Designing a minibinder against a cobalt-precorrin 5A hydrolase/precorrin-3B C17-methyltransferase

The target, possibly a single domain of this Rhizobiaceae enzyme: MRAKAPSPDTGRRLLVLGLGCERGTPPAELLDLALSVIPDPEDIAFVATLDARAEEPAMHAVARHFCVPLVTFPAARLEAETPRLANPSDRVFAITGCHGVAEAAALAQAGSGGRLIVEKTKSAHATAAIAETFQPLAAFSCGIDSAPSFSDSSREPA

The starting binder, 93 residues long: DEDDYELLAKFEFEYGDSVFELFVFRKPDGNPVFIFTILDNGDEDEPIRLRIYEIKPDGEIRVMTAEVDDKDELKRFLKRFFKRHFGDFDFFQ

Computed backbone of the complex, before any changes:
């Protein structure tokens, strides 16, 4: 892989869109909610949610709309984020095993340096939150110069 | 030699009517590491599924998925992903 370093003087802003939803939530509802809370769609790097929603069609529809991966977390991992939640909920804990899904998933993927920039926002069947983090752009010097292809490559790296 | 930690290893193999590619990526500092697995069973009516593993500096592994309709969408997804996470992105043109 070859990469050119841009000329940044700060890190790149990355946004994580954290989502929670009931099973069967219409994809259009979840997408509308997500679009209502996102300040800059170009900065969305991940959609994050609870493991129990890993197969939910609405989650995949939103992730595909933004052309980003869907990452999921077990409830115990999300519960570890509870000290950083703006809106912890005992009712959510009773149902899921964590005190929040949308905020916790966003923070879990953003990492310890991340912070909420949009707190839990609700629709009829879903919730959304946004965490931001800043990552320095990596500069690579690498000798890979082949074009992407779907052919077998036995070439030695340079 | 520094070749082994930033090299894009690309393996292509066929299974049934499908062609699969495995991409292995690593930043020079060792963080993050992304491993892609493409799950395509050769049915044009089914989406191409990606499984992506991110290895965090503390050793935690994040498992992610993506779905794309065809190889053109796959290329756009990968191009966006690399631009987002590695910055300069002229490798896949």
């Amino acid at each position: 892989m070859r990469a050119k370093a841009p000329s940044p003087d700060t890190g790149r802003r990355l946004l994580v869109l954290g989502l929670g939803c009931e099973r069967g939530t219409p994809p259009a509802e979840l997408l509308d909610l997500a679009l209502s809370v996102i300040p800059d769609p170009e900065d969305i790097a991940f959609v994050a949610t609870l493991d129990a929603r890993a197969e939910e069609p609405a989650m995949h529809a939103v992730a595909r709309h933004f052309c980003v991966p869907l990452v999921t977390f077990p409830a115990a991992r999300l519960e570890a984020e509870t000290p950083r939640l703006a809106n912890p909920s005992d009712r959510v804990f009773a149902i899921t095993g964590c005190h929040g899904v949308a905020e916790a998933a966003a923070l879990a993927q953003a990492g310890s340096g991340g912070r909420l920039i949009v707190e839990k926002t609700k629709s009829a069947h879903a919730t959304a939150a946004i965490a931001e983090t800043f990552q320095p752009l990596a500069a690579f010097s690498c000798g890979i110069d082949s074009a992407p292809s779907f052919s077998d490559s036995s070439r030695e790296p340079a | 030699d520094e070749d082994d930690y930033e090299l894009l290893a690309k393996f292509e193999f066929e299974y049934g009517d499908s062609v699969f590619e495995l991409f292995v990526f690593r930043k020079p500092d060792g963080n993050p590491v992304f491993i892609f697995t493409i799950l395509d069973n050769g049915d044009e009516d089914e989406p191409i599924r990606l499984r992506i593993y991110e290895i965090k500096p503390d050793g935690e592994i994040r498992v992610m998925t993506a779905e794309v309709d065809d190889k053109d969408e796959l290329k756009r997804f990968l191009k966006r992903f690399f631009k987002r996470h590695f910055g300069d992105f002229d490798f896949f043109q």

The starting site centers on a target strand. Binder strand 5 pairs with it at target Leu70, while the binder's helix covers target Phe46 and Cys67 through Pro69. Salt bridges to target Arg64 and Arg77 flank this patch. All structures and binding outcomes here come from computation, and none has been measured. Each variant alters the current lead, initially the starting binder.

Q: What does Glu21Phe + Lys71Ala do, in strand 2 and the helix?

A: Predicted binding is about the same, so the lead stands. Binder position 21 has no lasting target contact with either side chain, and Ala71 gives up only a faint touch on target Phe150. An added aromatic ring presumably offers little without a surface to cover.

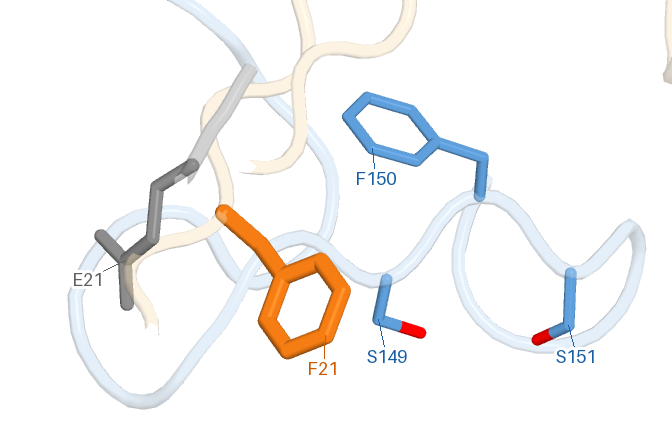
Glu21Phe near target Ser149, Phe150 and Ser151, with the old side chain gray, the new one orange and target residues blue. The close-ups each come from a single predicted structure, whose polar contacts are dashed; the text counts only contacts that most of the models share.

Q: What about Pro32Leu + Phe36Asp, both in strand 3?

A: This variant outperforms the lead in silico and replaces it. Neither original residue holds the target. Now Leu32 pairs backbone to backbone with target Gly143 and Asp145, and Asp36 hydrogen-bonds to the backbone of target Ser149. Proline lacks an amide hydrogen, so removing it plausibly frees the strand to pair.

The binder shifts, gaining more of the target's C-terminal tail: its Leu22 meets target Pro148, its Phe34 meets target Ala147, and its Lys27 forms a salt bridge with target Asp145. The two substitutions share the credit.

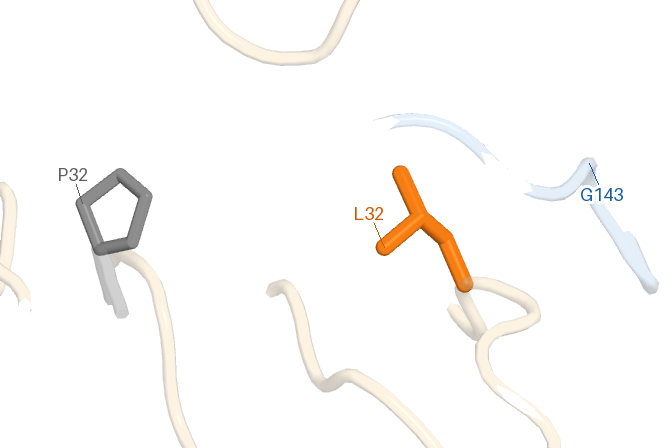
Pro32Leu beside target Gly143, with the old binder laid onto the new pose.

Q: How does Asp45Glu + His85Asn fare, in a loop and the helix?

A: It is a poorer predicted binder. Position 45 stays clear of the target, but where His85 rests on target Phe46, Asn85 only grazes it. A small amide probably covers that ring less well. The binder also moves, dropping the tail contacts of its Leu22, Lys27 and Phe34.

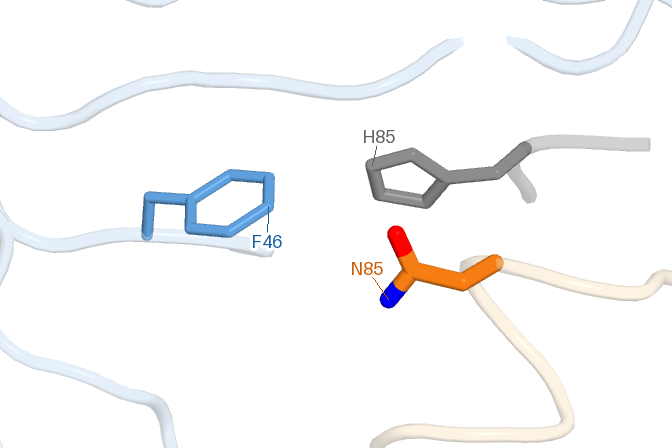
His85Asn beside target Phe46.

Q: What follows from Thr65Tyr + Asp69Glu, in strand 5 and the next loop?

A: Predicted binding is weaker. Tyr65 keeps the backbone bond to target Leu70 and adds packing against target Ala54, His60 and Thr72, while Glu69 preserves the salt bridge to target Arg64. Locally this looks attractive, yet the binder shifts and loses those same tail contacts, which may outweigh the gain.

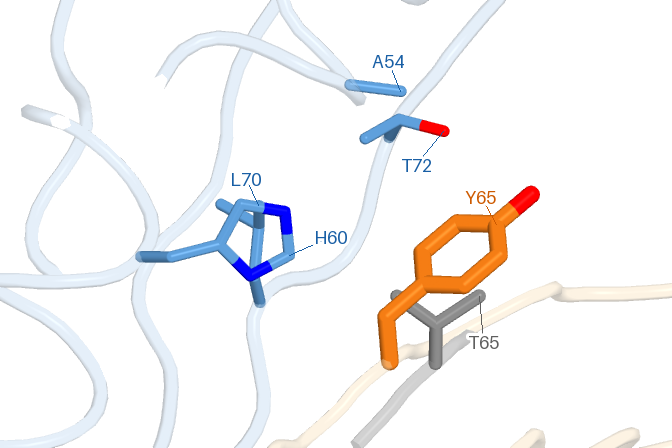
Thr65Tyr among target Ala54, His60, Leu70 and Thr72.

Q: And Glu54Leu + Thr65Tyr, in strands 4 and 5?

A: The pair is predicted to strengthen binding and becomes the current lead. Tyr65 adds side-chain packing on target Leu70 and Thr72 to the existing backbone bond, and binder Glu73 regains a salt bridge to target Arg64. Neither Glu54 in the preceding lead nor Leu54 holds the target. Tyrosine's broad ring seems to suit this surface, but its two appearances show that the outcome depends on the accompanying substitution.

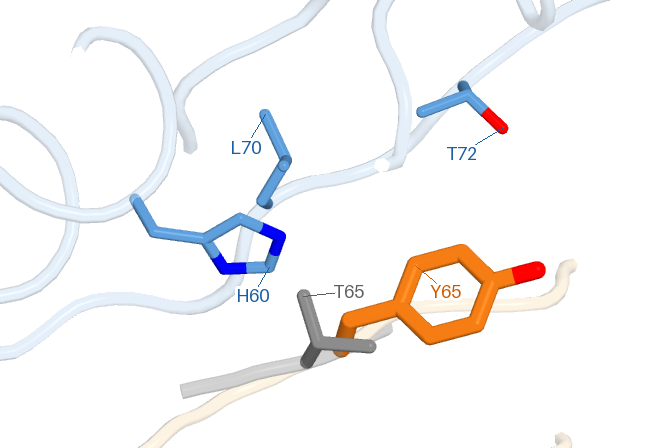
Thr65Tyr with target His60, Leu70 and Thr72.

Q: What happens with Leu22Arg + Phe77His, in strand 2 and the helix?

A: It underperforms badly in silico, and the binder cannot be placed reliably. In the lead, Leu22 lies against target Pro148, and Phe77 covers target Cys67, Val68 and Pro69. Both nonpolar contacts are probably ill served by polar replacements.

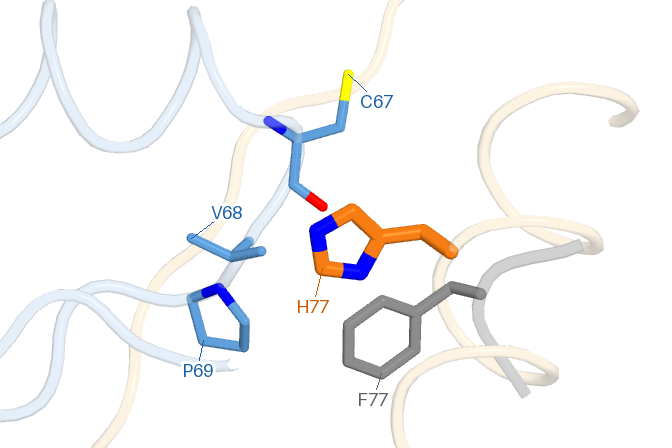
Phe77His with target Cys67, Val68 and Pro69.

Q: Where does Asn31Asp + Phe86Asn take us, in strand 3 and the helix?

A: Predicted binding is much weaker. Asn31 brushes target Cys142 and Gly143, and Phe86 brushes target Phe140. Both replacements lose contact, and the binder docks differently. Such light contacts hardly explain so large a drop.

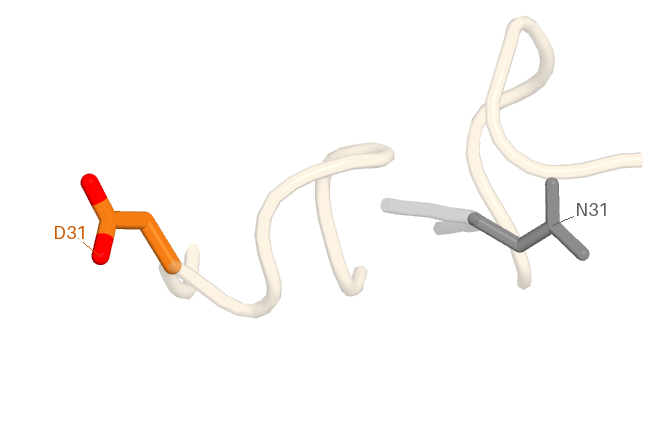
Asn31Asp, with the old binder laid onto the new pose and no target residue close enough to draw.

Q: How about Lys71Leu + Asp88Ser, in the helix and the loop after it?

A: This is predicted to weaken binding. Leu71 loses lysine's faint touch on target Phe150, and Ser88 just reaches target Lys4. Alanine loses that touch too, with little effect, so the likelier cause is a shift that pulls binder Phe34 off target Pro148 and binder Leu78 off target Phe150.

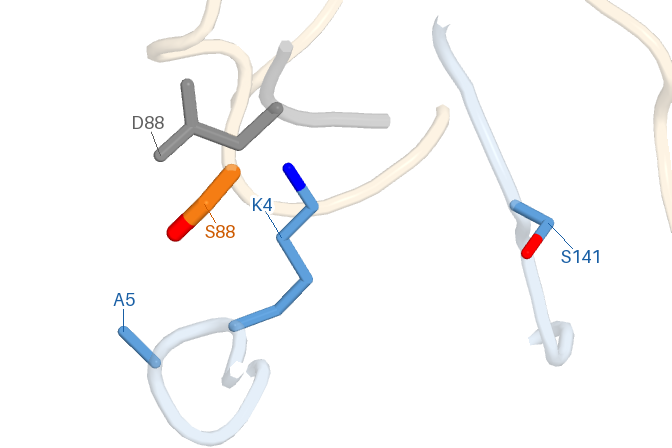
Asp88Ser near target Lys4, Ala5 and Ser141.

Q: What do two hydroxyls do to the helix, in Phe77Tyr + Phe81Tyr?

A: They give a far poorer predicted binder. Tyr77 still covers target Cys67 and Val68 but loses Pro69, which Tyr81 continues to touch. Binder Tyr65 also leaves target Thr72. Burying a hydroxyl without a partner is costly, and the histidine variant likewise fits a preference for a nonpolar ring at 77.

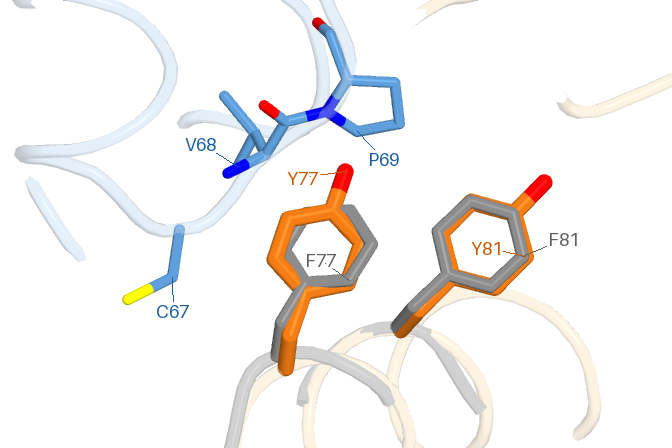
Phe77Tyr + Phe81Tyr against target Cys67, Val68 and Pro69.

Q: What comes of Phe34His + Ile52Leu, in strands 3 and 4?

A: The variant falls far behind the lead in silico. His34 keeps target Pro148 and a hydrogen bond to target Ser146, but loses phenylalanine's packing on target Ile144. Position 52 has no persistent contact either way. The smaller, more polar ring may be less able to span the tail's nonpolar residues.

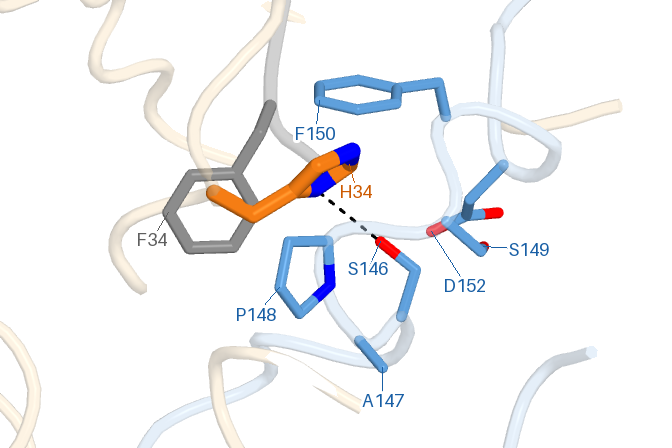
Phe34His near target Ser146, Pro148 and Phe150, with the old binder laid onto the new pose.

Q: What of Gly30Pro + Arg84Asn, in strand 3 and the helix?

A: Predicted binding weakens. Position 30 holds nothing before or after. Arg84, despite the like charge of nearby target Arg12, hydrogen-bonds to the backbone of target Glu42 and Ile44. Asn84, probably too short for this, keeps only the packing on target Ala45. The tail also loses contacts as the binder moves.

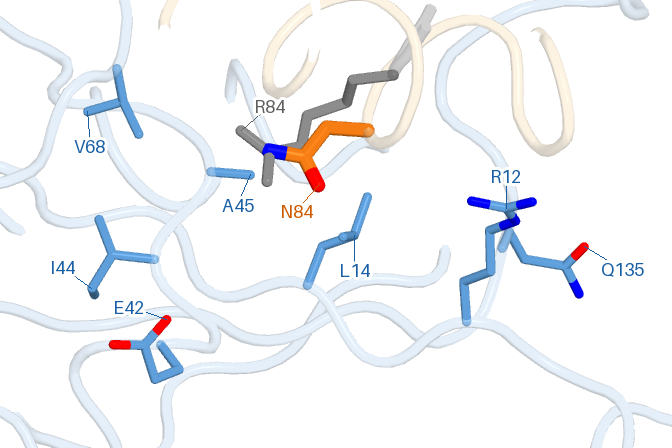
Arg84Asn among target Arg12, Glu42, Ile44 and Ala45.

Q: How does Leu32Thr + Gly87Leu do, in strand 3 and the loop after the helix?

A: It underperforms by a wide margin in silico. Leu87 packs against target Phe140, which glycine only skims. However, Thr32 loses leucine's light contact with target Gly143 through Asp145, and the salt bridge from binder Lys27 to target Asp145 breaks.

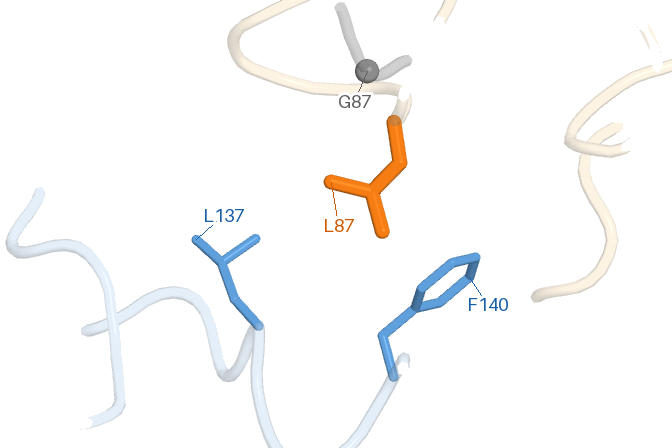
Gly87Leu beside target Leu137 and Phe140, with the old binder laid onto the new pose.

Q: And Leu32Thr + Phe92Met, whose second substitution lies near the binder's C-terminus?

A: Predicted binding is again much weaker. Thr32 is off the tail, Met92 loses phenylalanine's packing on target Phe150, and the same salt bridge breaks. Two similar results cast suspicion on threonine at 32, though neither tests it alone.

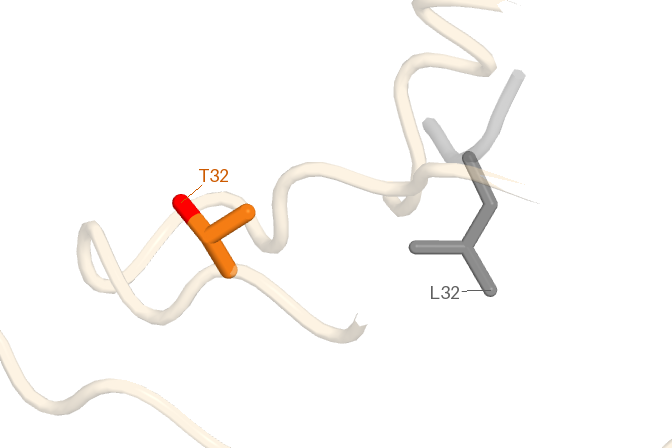
Leu32Thr, with the old binder laid onto the new pose and no target residue within drawing range.

Q: What does Leu22Phe + Leu74Lys bring, in strand 2 and the helix?

A: The result is a much poorer predicted binder. Leu22 packs on target Pro148 and Leu74 on target Phe150, and neither replacement keeps its contact. Lysine puts charge on a nonpolar patch. Phenylalanine stays hydrophobic but, like arginine earlier, may be too large for position 22.

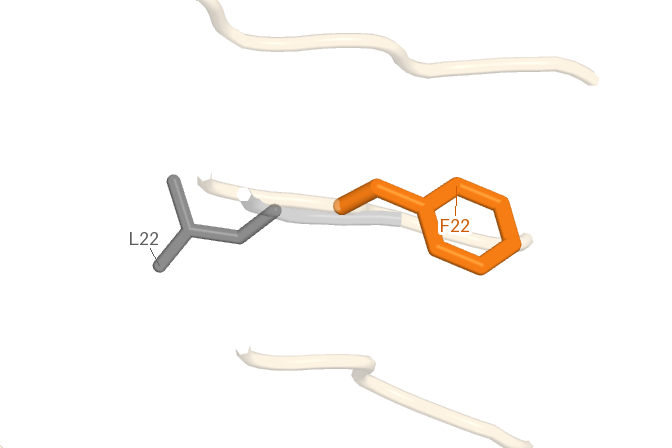
Leu22Phe, with the old binder laid onto the new pose and no target residue near enough to show.

Q: What about Leu39Asn + Phe86Trp, in a loop and the helix?

A: These are predicted to weaken binding sharply. The larger Trp86 packs on target Phe140 more fully than phenylalanine does, but polar Asn39 abandons leucine's contact with target Phe150. The binder also slips from target Asp145. Covering Phe140 apparently cannot repay those losses.

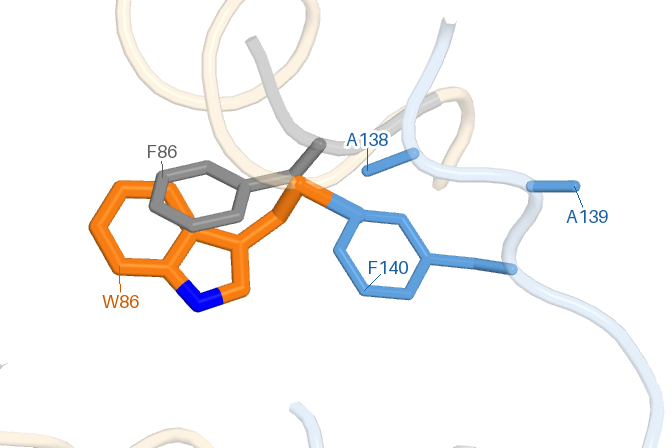
Phe86Trp beside target Ala138, Ala139 and Phe140.

Q: How does Asn31Val + Glu73Ser compare, in strand 3 and the helix?

A: It strongly underperforms in silico. Short, neutral Ser73 cannot keep glutamate's salt bridge to target Arg64. Val31 loses the light touch on target Cys142 and Gly143, and binder Lys27 leaves target Asp145. With the aspartate variant, this suggests that asparagine at 31 matters more than its faint contacts imply.

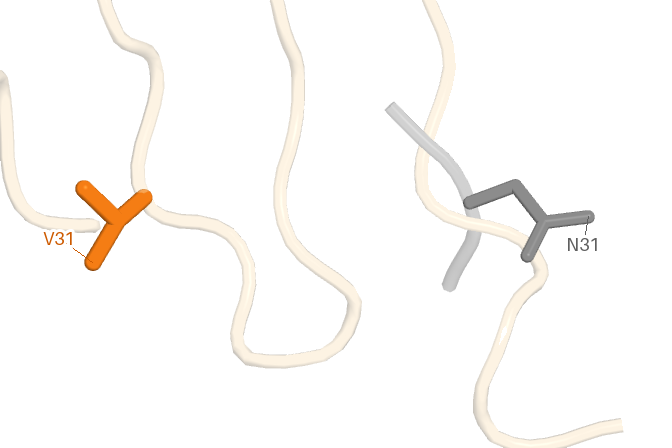
Asn31Val, with the old binder laid onto the new pose and no target residue close enough to appear.

Q: What happens with Glu67Gln + Lys75Leu, in strand 5 and the helix?

A: Predicted binding is stronger, and both substitutions enter the current lead. Gln67 rests on target His60 as glutamate does, without the charge. Leu75 packs against target Phe150, which lysine only brushes. Binder Phe34 gains backbone pairing with target Ser146, and binder Phe91 reaches target Ile144 and Ser151. A better hydrophobic seat for the tail is a plausible explanation, though Gln67 may contribute.

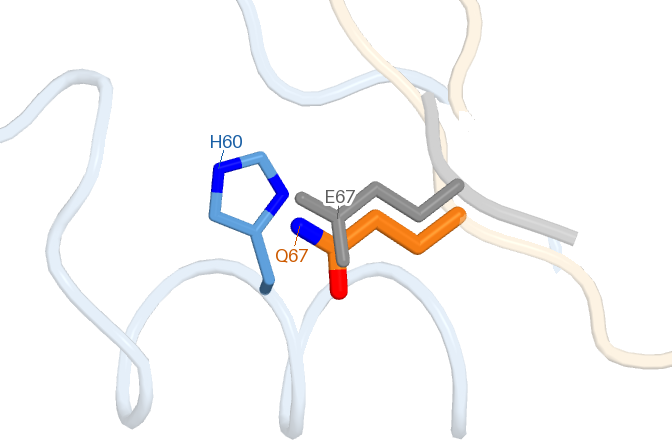
Glu67Gln beside target His60.

Q: What follows from Asp36Tyr + Phe81Arg, in strand 3 and the helix?

A: This is a far poorer predicted binder, with no trustworthy placement on the target. In the lead, Asp36 hydrogen-bonds to both backbone and side chain of target Ser149, and Phe81 covers target Pro69. Tyrosine probably cannot reproduce those short-range bonds, and arginine brings charge to a nonpolar patch.

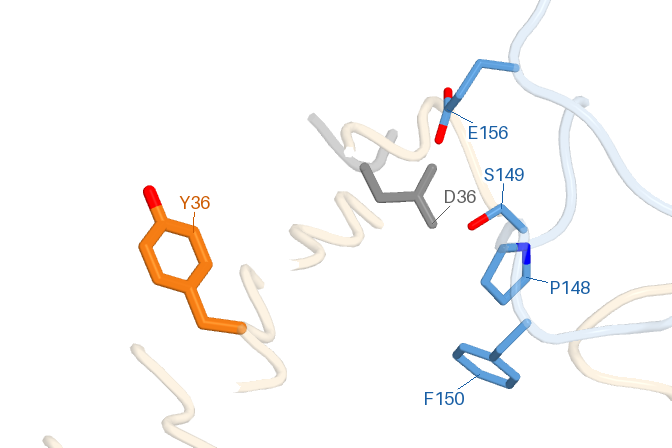
Asp36Tyr near target Pro148, Ser149 and Phe150, with the variant laid onto the earlier design's pose.

The best design carries Pro32Leu + Phe36Asp + Glu54Leu + Thr65Tyr + Glu67Gln + Lys75Leu. It far outperforms the starting binder in silico, and its interface is modelled with confidence.

Its sequence is: DEDDYELLAKFEFEYGDSVFELFVFRKPDGNLVFIDTILDNGDEDEPIRLRIYLIKPDGEIRVMYAQVDDKDELLRFLKRFFKRHFGDFDFFQ

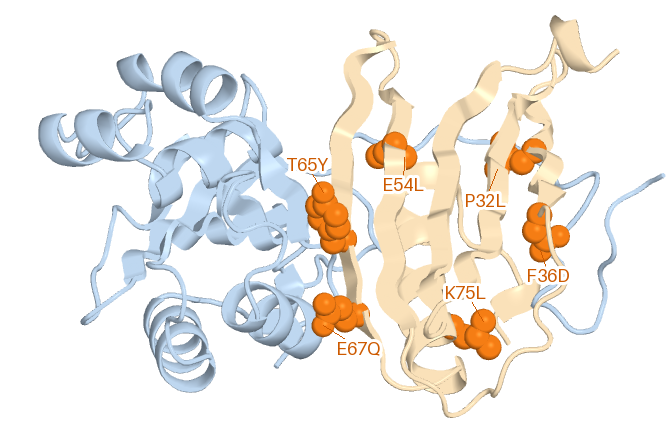
The whole final complex, with the target pale blue, the binder pale orange and side chains that differ from the start as orange spheres.

So what does this target want? The predictions favor holding its central strand and its tail together. At the strand, they favor backbone pairing through binder Val63 and Tyr65, nonpolar Met64, Phe77 and Phe81 around target Pro69, and His85 on target Phe46. Acidic binder residues at 69 and 73 answer target Arg64, while the long Arg84 reaches target Ala45.

Along the tail, they favor backbone pairing through binder Leu32 and Phe34, with Asn31 and Lys27 engaging target Asp145 and a small hydrogen-bond acceptor, Asp36, at target Ser149. Binder Leu75, Leu78, Phe91 and Phe92 give target Phe150 hydrophobic surroundings.

Although every substitution is judged as part of a pair, the predictions argue against proline or threonine at binder position 32, bulky residues at 22 and 36, polar groups at 34, 39, 74, 77 and 81, and any local gain in packing that costs the hold on the tail.